A minibinder against a ChsH2 C-terminal OB-fold domain-containing protein

The surface this binder covers is made mostly of beta strands, bordered by a stretch of helix and by loops near the target's N-terminus. It offers aromatic and aliphatic side chains, some polar groups, and exposed backbone. The target is a ChsH2 C-terminal OB-fold domain-containing protein from Actinomycetes, and the binder is an 85-residue miniprotein of helices and loops.

Target sequence: MPIVPVSRDAASAPFYDGTARGELLLRRCEACSSISAPNVESCSACGGTALSWAPASGTAELVTWTVVHGRSPVDGEQLRIVAGLVELAEGPWMYARIVDIAPEDVTSGMALAVGFDHAEGSETVPVFRPA

Starting binder sequence: MSREEILKSLKDENGNHRALSEDEILELGEIILEETDPEFKRKMQRNFYVHMGAYREMNGENAPFFAVSKKEVEGPSFVKALLNR

Structure prediction before any mutation:
Amino acid sequence: MPIVPVSRDAASAPFYDGTARGELLLRRCEACSSISAPNVESCSACGGTALSWAPASGTAELVTWTVVHGRSPVDGEQLRIVAGLVELAEGPWMYARIVDIAPEDVTSGMALAVGFDHAEGSETVPVFRPA
Amino acid sequence: MSREEILKSLKDENGNHRALSEDEILELGEIILEETDPEFKRKMQRNFYVHMGAYREMNGENAPFFAVSKKEVEGPSFVKALLNR
């Protein structure tokens, strides 16, 4: 199945401004310096609400994964999309597609690096590939 | 359903990884809420998250934006929070 276009809203707009320039933005707590997921309204560690945006290193490890099976709308060929749960070096876990690897070669714990995928009509989304 | 049967249900008939439908994800959520073994519960919560993320991405939702901490994924409220948004 092809990926459906993603549209931003007010909450995610800064996150997608970041991905458009090749940055994966996370929230940094100004009180305790902990890094939290981009969608939080308060620090996951201390509960503080003074949050700023900080770019992630882009390195991660694969926690677990599955495969979505579908067909390309362009040529009808089978698609095997690796869907991953990754642990960012900064601590947050996030969902992303794992690209540039066959499903048979995927292993839990593998080192990953962020990339950015931009489909026409869509926001740019982060993806991960073998480091 | 035994834990082994739950794990097998996450694969297709040939043992390959497969995506879960929305109804299957909800059923997995109910299984997780009733699970009493902490280690198996955490394993299933990780599976629940990746399948929900895959489902959301296939439907144009902001799946990568809704990241979480390891503590949250392994916490007792994770399934309820994720289902309720």
């Amino acid at each position: 199945m092809p990926i459906v276009p993603v549209s931003r809203d007010a909450a995610s707009a800064p996150f997608y401004d970041g991905t458009a320039r090749g940055e994966l933005l996370l929230r940094r707590c100004e009180a305790c310096s902990s890094i939290s997921a981009p969608n939080v309204e308060s620090c996951s560690a201390c509960g503080g609400t003074a949050l700023s945006w900080a770019p992630a290193s882009g390195t991660a490890e694969l926690v677990t994964w599955t495969v979505v099976h579908g067909r390309s709308p362009v040529d009808g060929e089978q698609l095997r999309i690796v869907a991953g749960l990754v642990e960012l070096a900064e601590g947050p876990w996030m969902y992303a597609r794992i690209v540039d690897i066959a499903p048979e070669d995927v292993t839990s714990g593998m080192a990953l690096a962020v990339g950015f995928d931009h489909a026409e009509g869509s926001e740019t989304v982060p993806v991960f590939r073998p480091a | 359903m035994s834990r082994e049967e739950i794990l097998k249900s996450l694969k297709d008939e040939n043992g390959n990884h497969r995506a879960l439908s929305e109804d299957e994800i909800l059923e997995l959520g109910e299984i997780i809420l009733e699970e009493t073994d902490p280690e198996f519960k955490r394993k299933m919560q990780r599976n629940f998250y990746v399948h929900m993320g895959a489902y959301r991405e296939m439907n144009g939702e902001n799946a990568p934006f809704f990241a979480v901490s390891k503590k949250e994924v392994e916490g007792p409220s994770f399934v309820k929070a994720l289902l309720n948004r």

All structures and binding changes here are a model's predictions for each variant, not measurements. Each mutant is made from the best design so far, called the incumbent, and replaces it only if predicted to bind better. Mutations are always in the binder.

We begin with Glu57Ile, in the binder's third helix. The glutamate lies against target Tyr95 and Arg97, with a hydrogen bond to the tyrosine and a salt bridge to the arginine. The mutation is predicted to be unfavorable for binding. Isoleucine touches target Ala96 and Arg97 but can make neither polar interaction, and its small hydrocarbon surface probably offers too little in exchange.

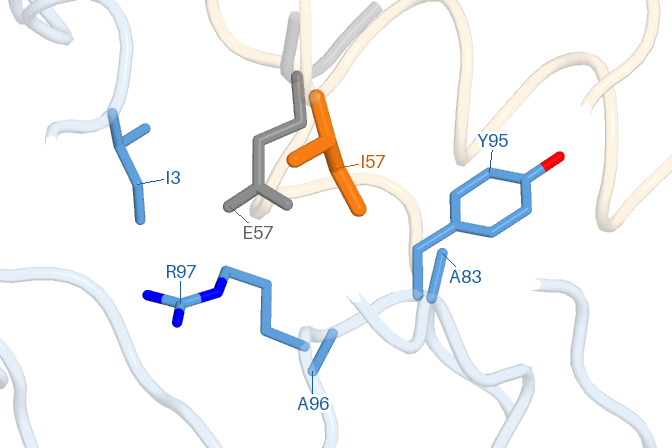
Glu57Ile, with the old side chain in gray, the new one in orange, and target residues including Tyr95, Ala96 and Arg97 in blue. In every panel, a dashed line is a polar contact in that particular model; the text goes by what most predictions agree on, which may be fewer bonds.

Phe65Ala changes a loop residue whose ring nestles among target Ala11, Ser12, Phe15, Pro38 and Asn39. This mutant is expected to bind more weakly than the incumbent. Alanine only grazes target Tyr16, although binder Val68 gains contact with target Trp93. The likely cost is the space left empty when a methyl group stands in for the ring.

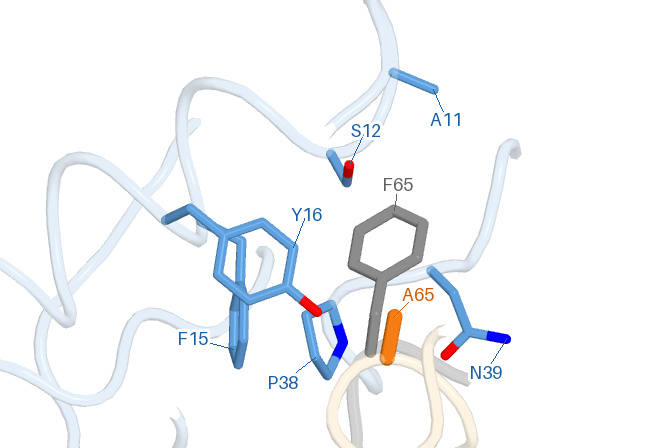
Phe65Ala among target Ala11, Ser12, Phe15, Tyr16, Pro38 and Asn39.

His17Gln lies in a loop nearer the binder's N-terminus. The histidine rests along target Trp65, Thr66 and Val67 and hydrogen-bonds to the Trp65 backbone, while its own backbone bonds to target His69. Given His17Gln, the model would expect diminished binding. Glutamine keeps only the Thr66 contact, and a new hydrogen bond from binder Tyr49 to the backbone of target Tyr95 does not compensate. Polarity alone seems unable to replace the ring.

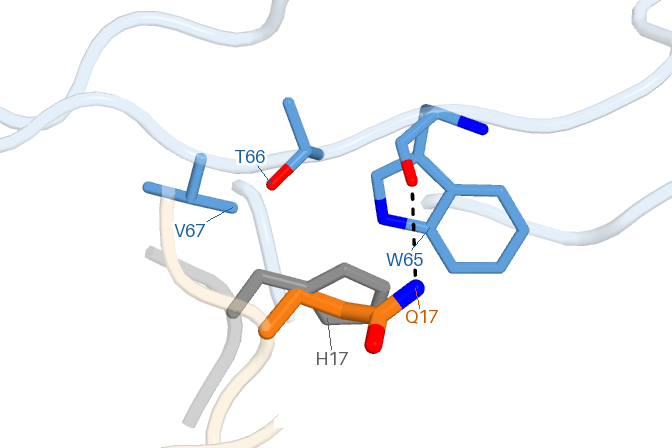
His17Gln beside target Trp65, Thr66 and Val67.

His17Ile puts a branched hydrocarbon in place of the same ring along the same target strand. The change is computed to be unfavorable for binding. Again only the contact with target Thr66 survives, and the hydrogen bonds disappear. Since polar and nonpolar replacements fare alike, the site may need histidine's combination of flat shape and polar atoms.

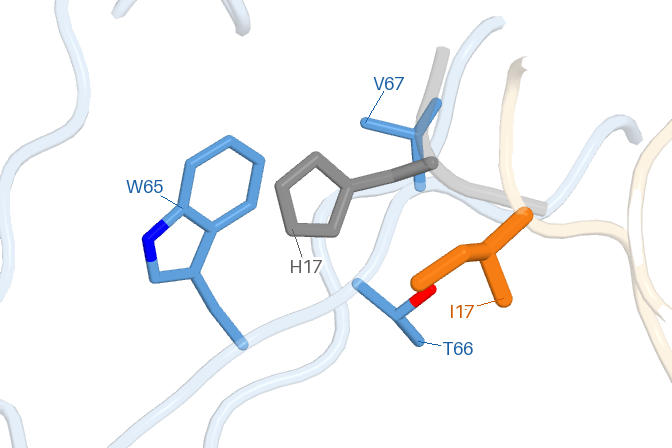
His17Ile beside target Trp65, Thr66 and Val67.

Ala19Val is further along that loop, where alanine touches target Val68 and shares a backbone hydrogen bond with target Val67. This mutant is predicted to show weaker binding than the incumbent. Valine still meets target Val68, but the backbone bond is gone, as are the bonds from binder His17 and Arg18 to target Trp65 and Thr66. A branch so close to the main chain probably pushes the loop out of alignment with the strand.

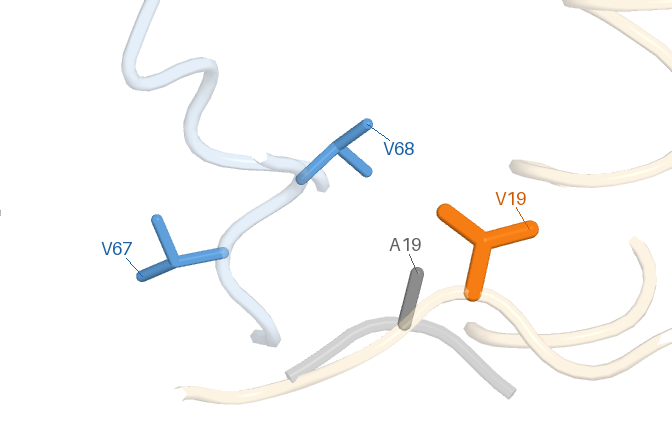
Ala19Val with target Val67 and Val68.

Arg46Asp reverses a charge in the third helix, where arginine leans on target Leu85 and Trp93. For this mutant the model expects greatly diminished binding. It cannot place the binder reliably, so there are no new contacts to interpret. A plausible explanation is that arginine's long chain can cover nonpolar surface, whereas aspartate holds its charge close to the backbone and also suits helices less well.

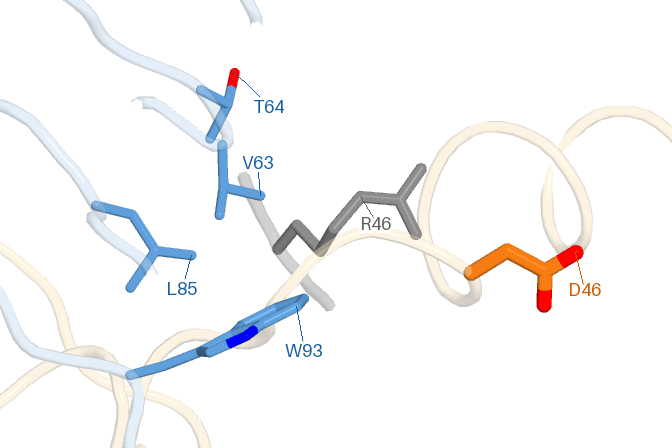
Arg46Asp, overlaid on the earlier design's pose, with target Val63, Thr64, Leu85 and Trp93.

Asn47Lys alters the neighboring helix residue, which has no consistent contact with the target. The mutation is predicted to favor binding, and this mutant becomes the incumbent. Lysine hydrogen-bonds to target Thr64 and to the backbone of target Trp65, while binder Pro64 picks up target Val125. The longer side chain apparently spans a gap that asparagine cannot.

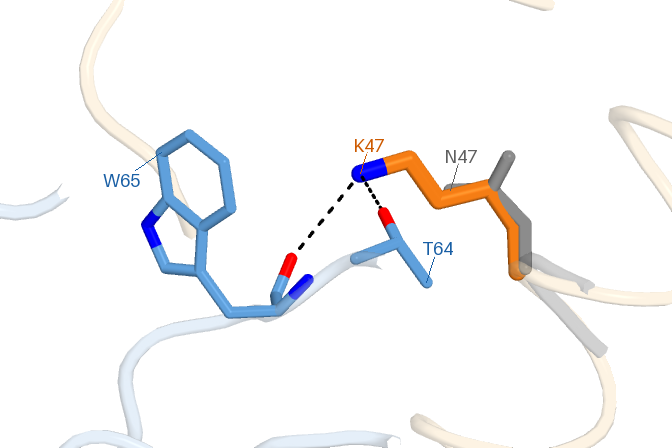
Asn47Lys with target Thr64 and Trp65.

Glu57Trp replaces the glutamate that bonds to target Tyr95 and Arg97 and now also touches target Ile3. This mutant is expected to bind on par with the incumbent, so it is not kept. Tryptophan spreads over target Val4, Ile81, Tyr95 and Arg97, and the backbones of binder Gly53 and Ala54 take up hydrogen bonds to Tyr95, though some contacts elsewhere lapse. Unlike isoleucine, the large ring seems to repay what is lost with the carboxylate.

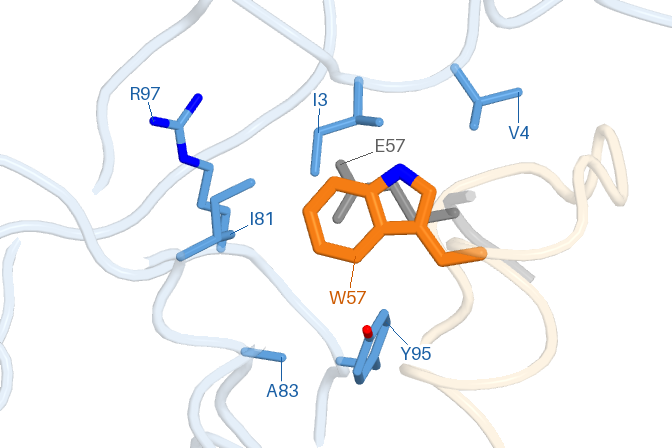
Glu57Trp among target Ile3, Val4, Ile81, Tyr95 and Arg97.

Val68Ala shortens a binder loop residue that shares a backbone hydrogen bond with target Trp93. Given this change, the model would expect improved binding, and it is carried forward. Alanine keeps the bond, and the only other difference is that binder Glu57 loses touch with target Ile3. The contacts do not explain the gain, though a smaller residue might let the loop settle more easily.

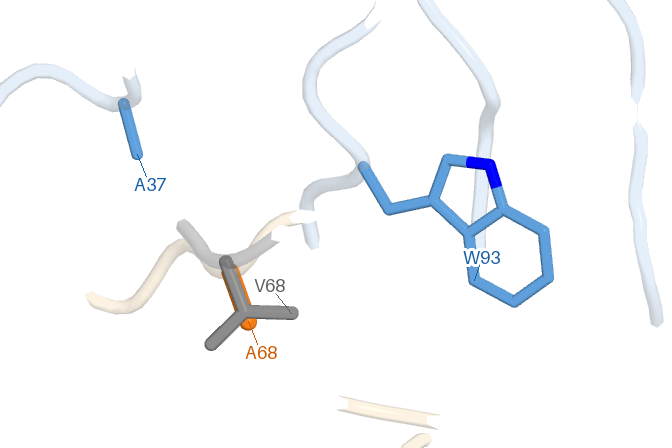
Val68Ala near target Ala37 and Trp93.

Pro64Ser is in the same loop, where proline sits against target Val125 and Pro126. The mutation is modelled as favorable for binding and joins Asn47Lys/Val68Ala in the incumbent. Serine touches target Met94 and Pro126 and hydrogen-bonds to the backbone of target Tyr95. Proline has no hydrogen-bond donor, so this bond is a likely source of the gain, even as binder Tyr49 and Ala67 give up some contact.

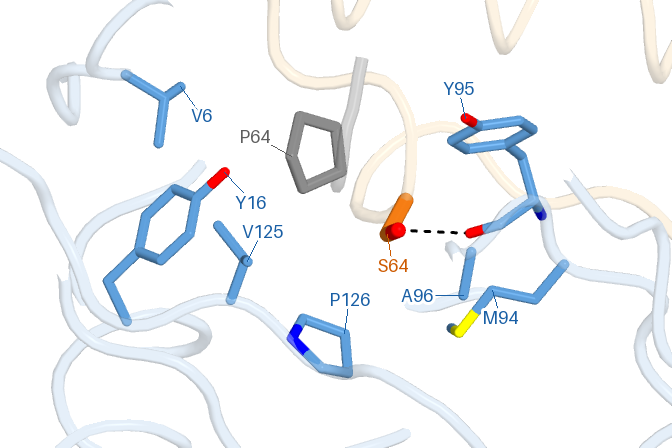
Pro64Ser with target Met94, Tyr95, Val125 and Pro126.

His17Val returns to the histidine, which still lies along target Trp65, Thr66 and Val67 and bonds through its backbone to target His69. This mutant is expected to bind far more weakly than the incumbent. Valine is left with a backbone bond to His69, and binder Arg18 and Ala19 lose their hold on the strand. Removing the ring appears to unseat its neighbors too.

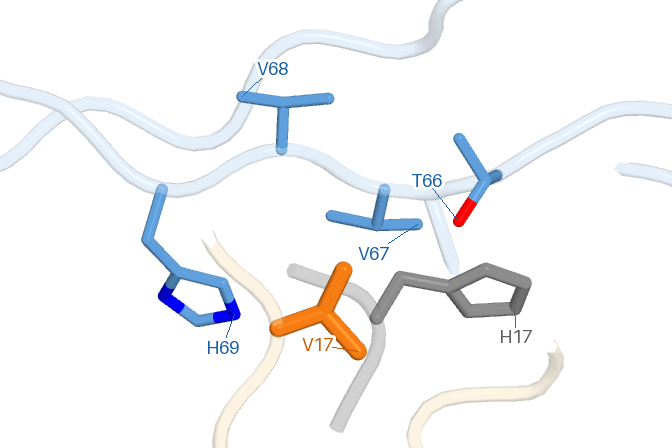
His17Val, with the old binder overlaid on the new pose, near target Thr66, Val67, Val68 and His69.

Lys70Val takes us to the fourth helix, where lysine lies against target Trp93. Here the model expects sharply diminished binding. Valine hardly reaches the tryptophan, binder Ala67 loses its backbone bond to target Asn39, and binder Met58 parts from target Ile3. Lysine can lay its methylene chain and positive charge over an aromatic ring, and valine probably lacks both the length and the chemistry.

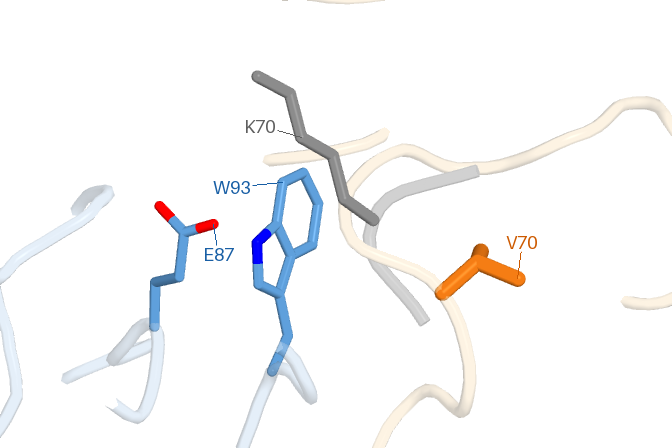
Lys70Val with target Glu87 and Trp93.

His51Ile changes a third-helix residue in contact with target Thr66. The prediction is unfavorable for binding. Isoleucine only brushes the threonine, and binder Arg18 and Ala19 come away from the strand, although binder Val50 gains Thr66 and binder Met58 gains a backbone bond to target Val4. This histidine may help support the place where the binder's helix and loop meet the target.

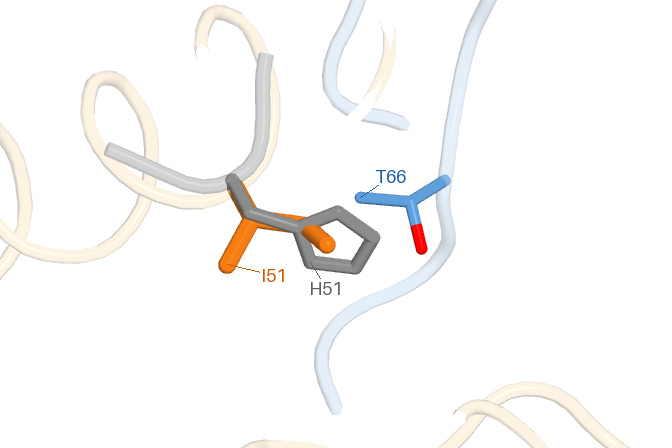
His51Ile beside target Thr66.

Ala19Ile enlarges the alanine that bonds to the backbone of target Val67 and touches target Val68. The mutant is predicted to show weaker binding than the incumbent. As with valine, the side-chain contact remains while the backbone bonds of binder residues 18 and 19 are lost. Binder His17 also leaves target Trp65 and Val67. Both results suggest that there is little room here for a branched residue.

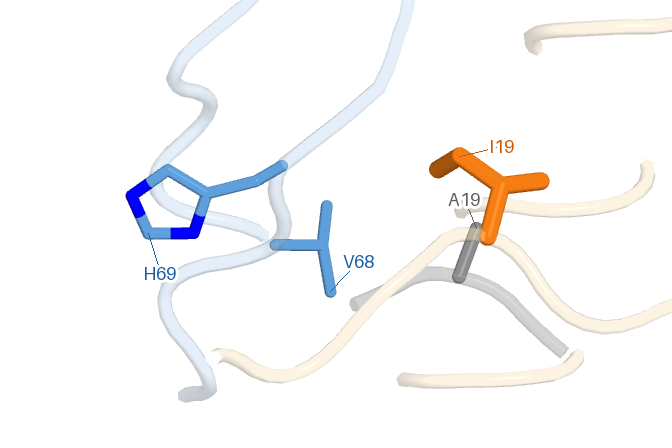
Ala19Ile, with the old binder overlaid on the new pose, near target Val68 and His69.

Ala67Val affects a loop alanine that touches target Ala37 and Met94 and bonds through its backbone to target Asn39. Given Ala67Val, the model would expect reduced binding. Valine adds contact with target Pro38 but loses the Asn39 bond, and binder Ser64 moves off Met94. The extra bulk likely costs more in backbone fit than it earns in surface.

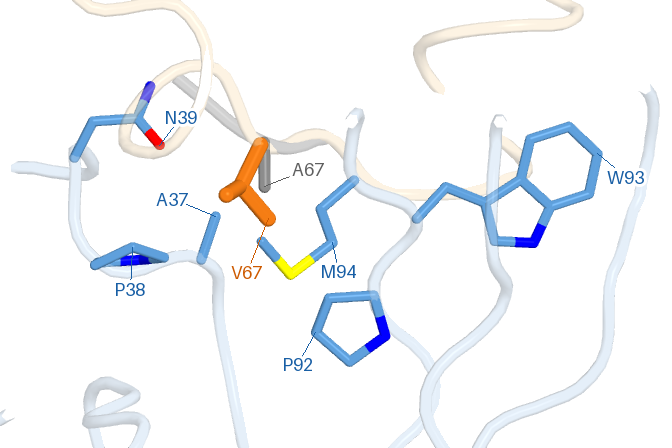
Ala67Val among target Ala37, Pro38, Asn39 and Met94.

Arg18Ser replaces a loop residue whose only link to the target is a backbone hydrogen bond to Thr66. The change is predicted to be strongly unfavorable for binding. Serine makes only glancing contact with target Val68 and His69. Binder His17 loses target Trp65, Val67 and His69, while binder residues 14 to 16 move onto the strand. The loop seems to have slipped, which suggests that a side chain can shape an interface without touching the target.

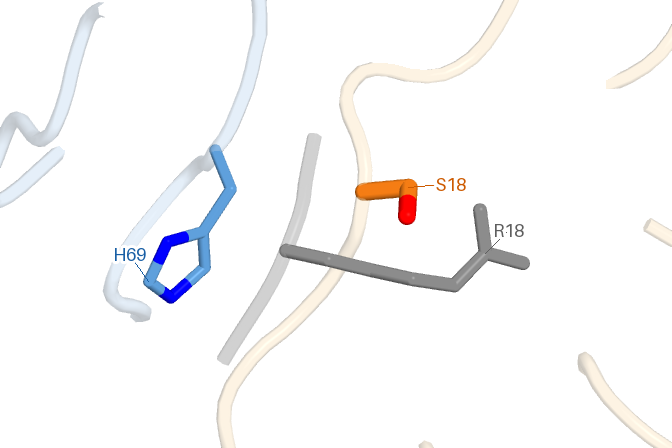
Arg18Ser, with the old binder overlaid on the new pose, near target His69.

Lys70Tyr substitutes an aromatic ring for the lysine resting on target Trp93. This mutant is expected to bind much more weakly than the incumbent. Tyrosine still contacts the tryptophan, and only the contact between binder Met58 and target Ile3 is lost, too little to explain so large a drop. Valine and tyrosine both remove a positive charge, which may matter beside Trp93 and the nearby target Glu87.

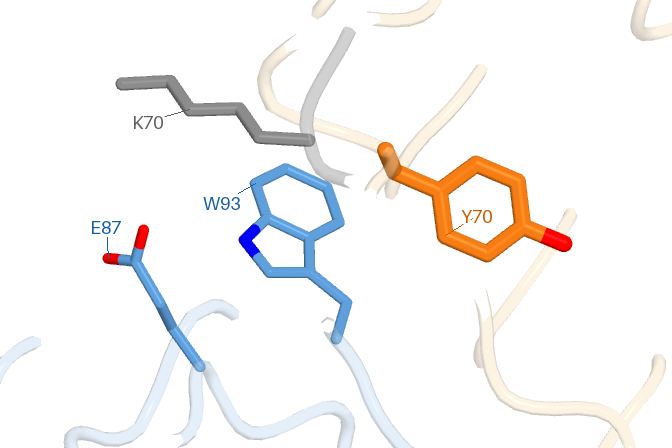
Lys70Tyr with target Glu87 and Trp93.

The best design overall is Asn47Lys/Pro64Ser/Val68Ala. It is predicted to bind far better than the starting design, and its interface is modelled with confidence.

Final binder sequence: MSREEILKSLKDENGNHRALSEDEILELGEIILEETDPEFKRKMQRKFYVHMGAYREMNGENASFFAASKKEVEGPSFVKALLNR

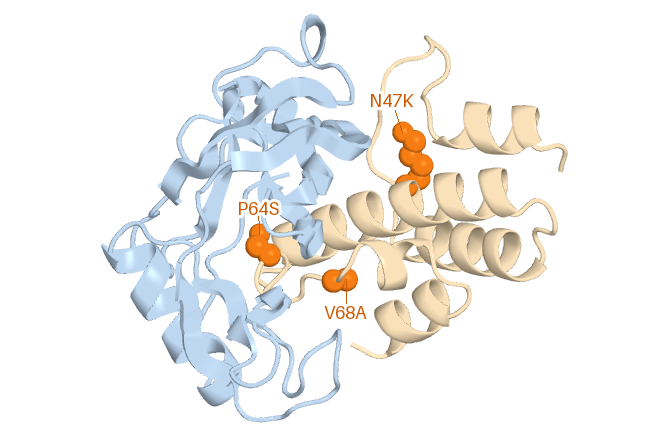
The whole final complex, with the target in pale blue, the binder in pale orange, and the side chains of Asn47Lys/Pro64Ser/Val68Ala as orange spheres.

Along the target strand from Thr64 to His69, the predictions favor a binder loop that lies close enough for backbone hydrogen bonds. That means histidine at 17, arginine at 18 and a small alanine at 19, accompanied on the third helix by histidine at 51 and a long hydrogen-bond donor, lysine, at 47. Around target Trp93, they favor long, positively charged side chains at binder positions 46 and 70. Facing target Tyr95 and Arg97, binder position 57 does about equally well with a salt-bridging glutamate or a broad tryptophan.

In the binder's other interface loop, the predictions favor a large aromatic ring at 65 surrounded by small residues: a hydrogen-bonding serine at 64 and alanines at 67 and 68. They argue against the beta-branched residues tried at 17, 19, 51, 57, 67 and 68, and against trimming the ring at 65. The largest predicted losses come from valine at 17 and from replacing the long basic side chains at 18, 46 and 70.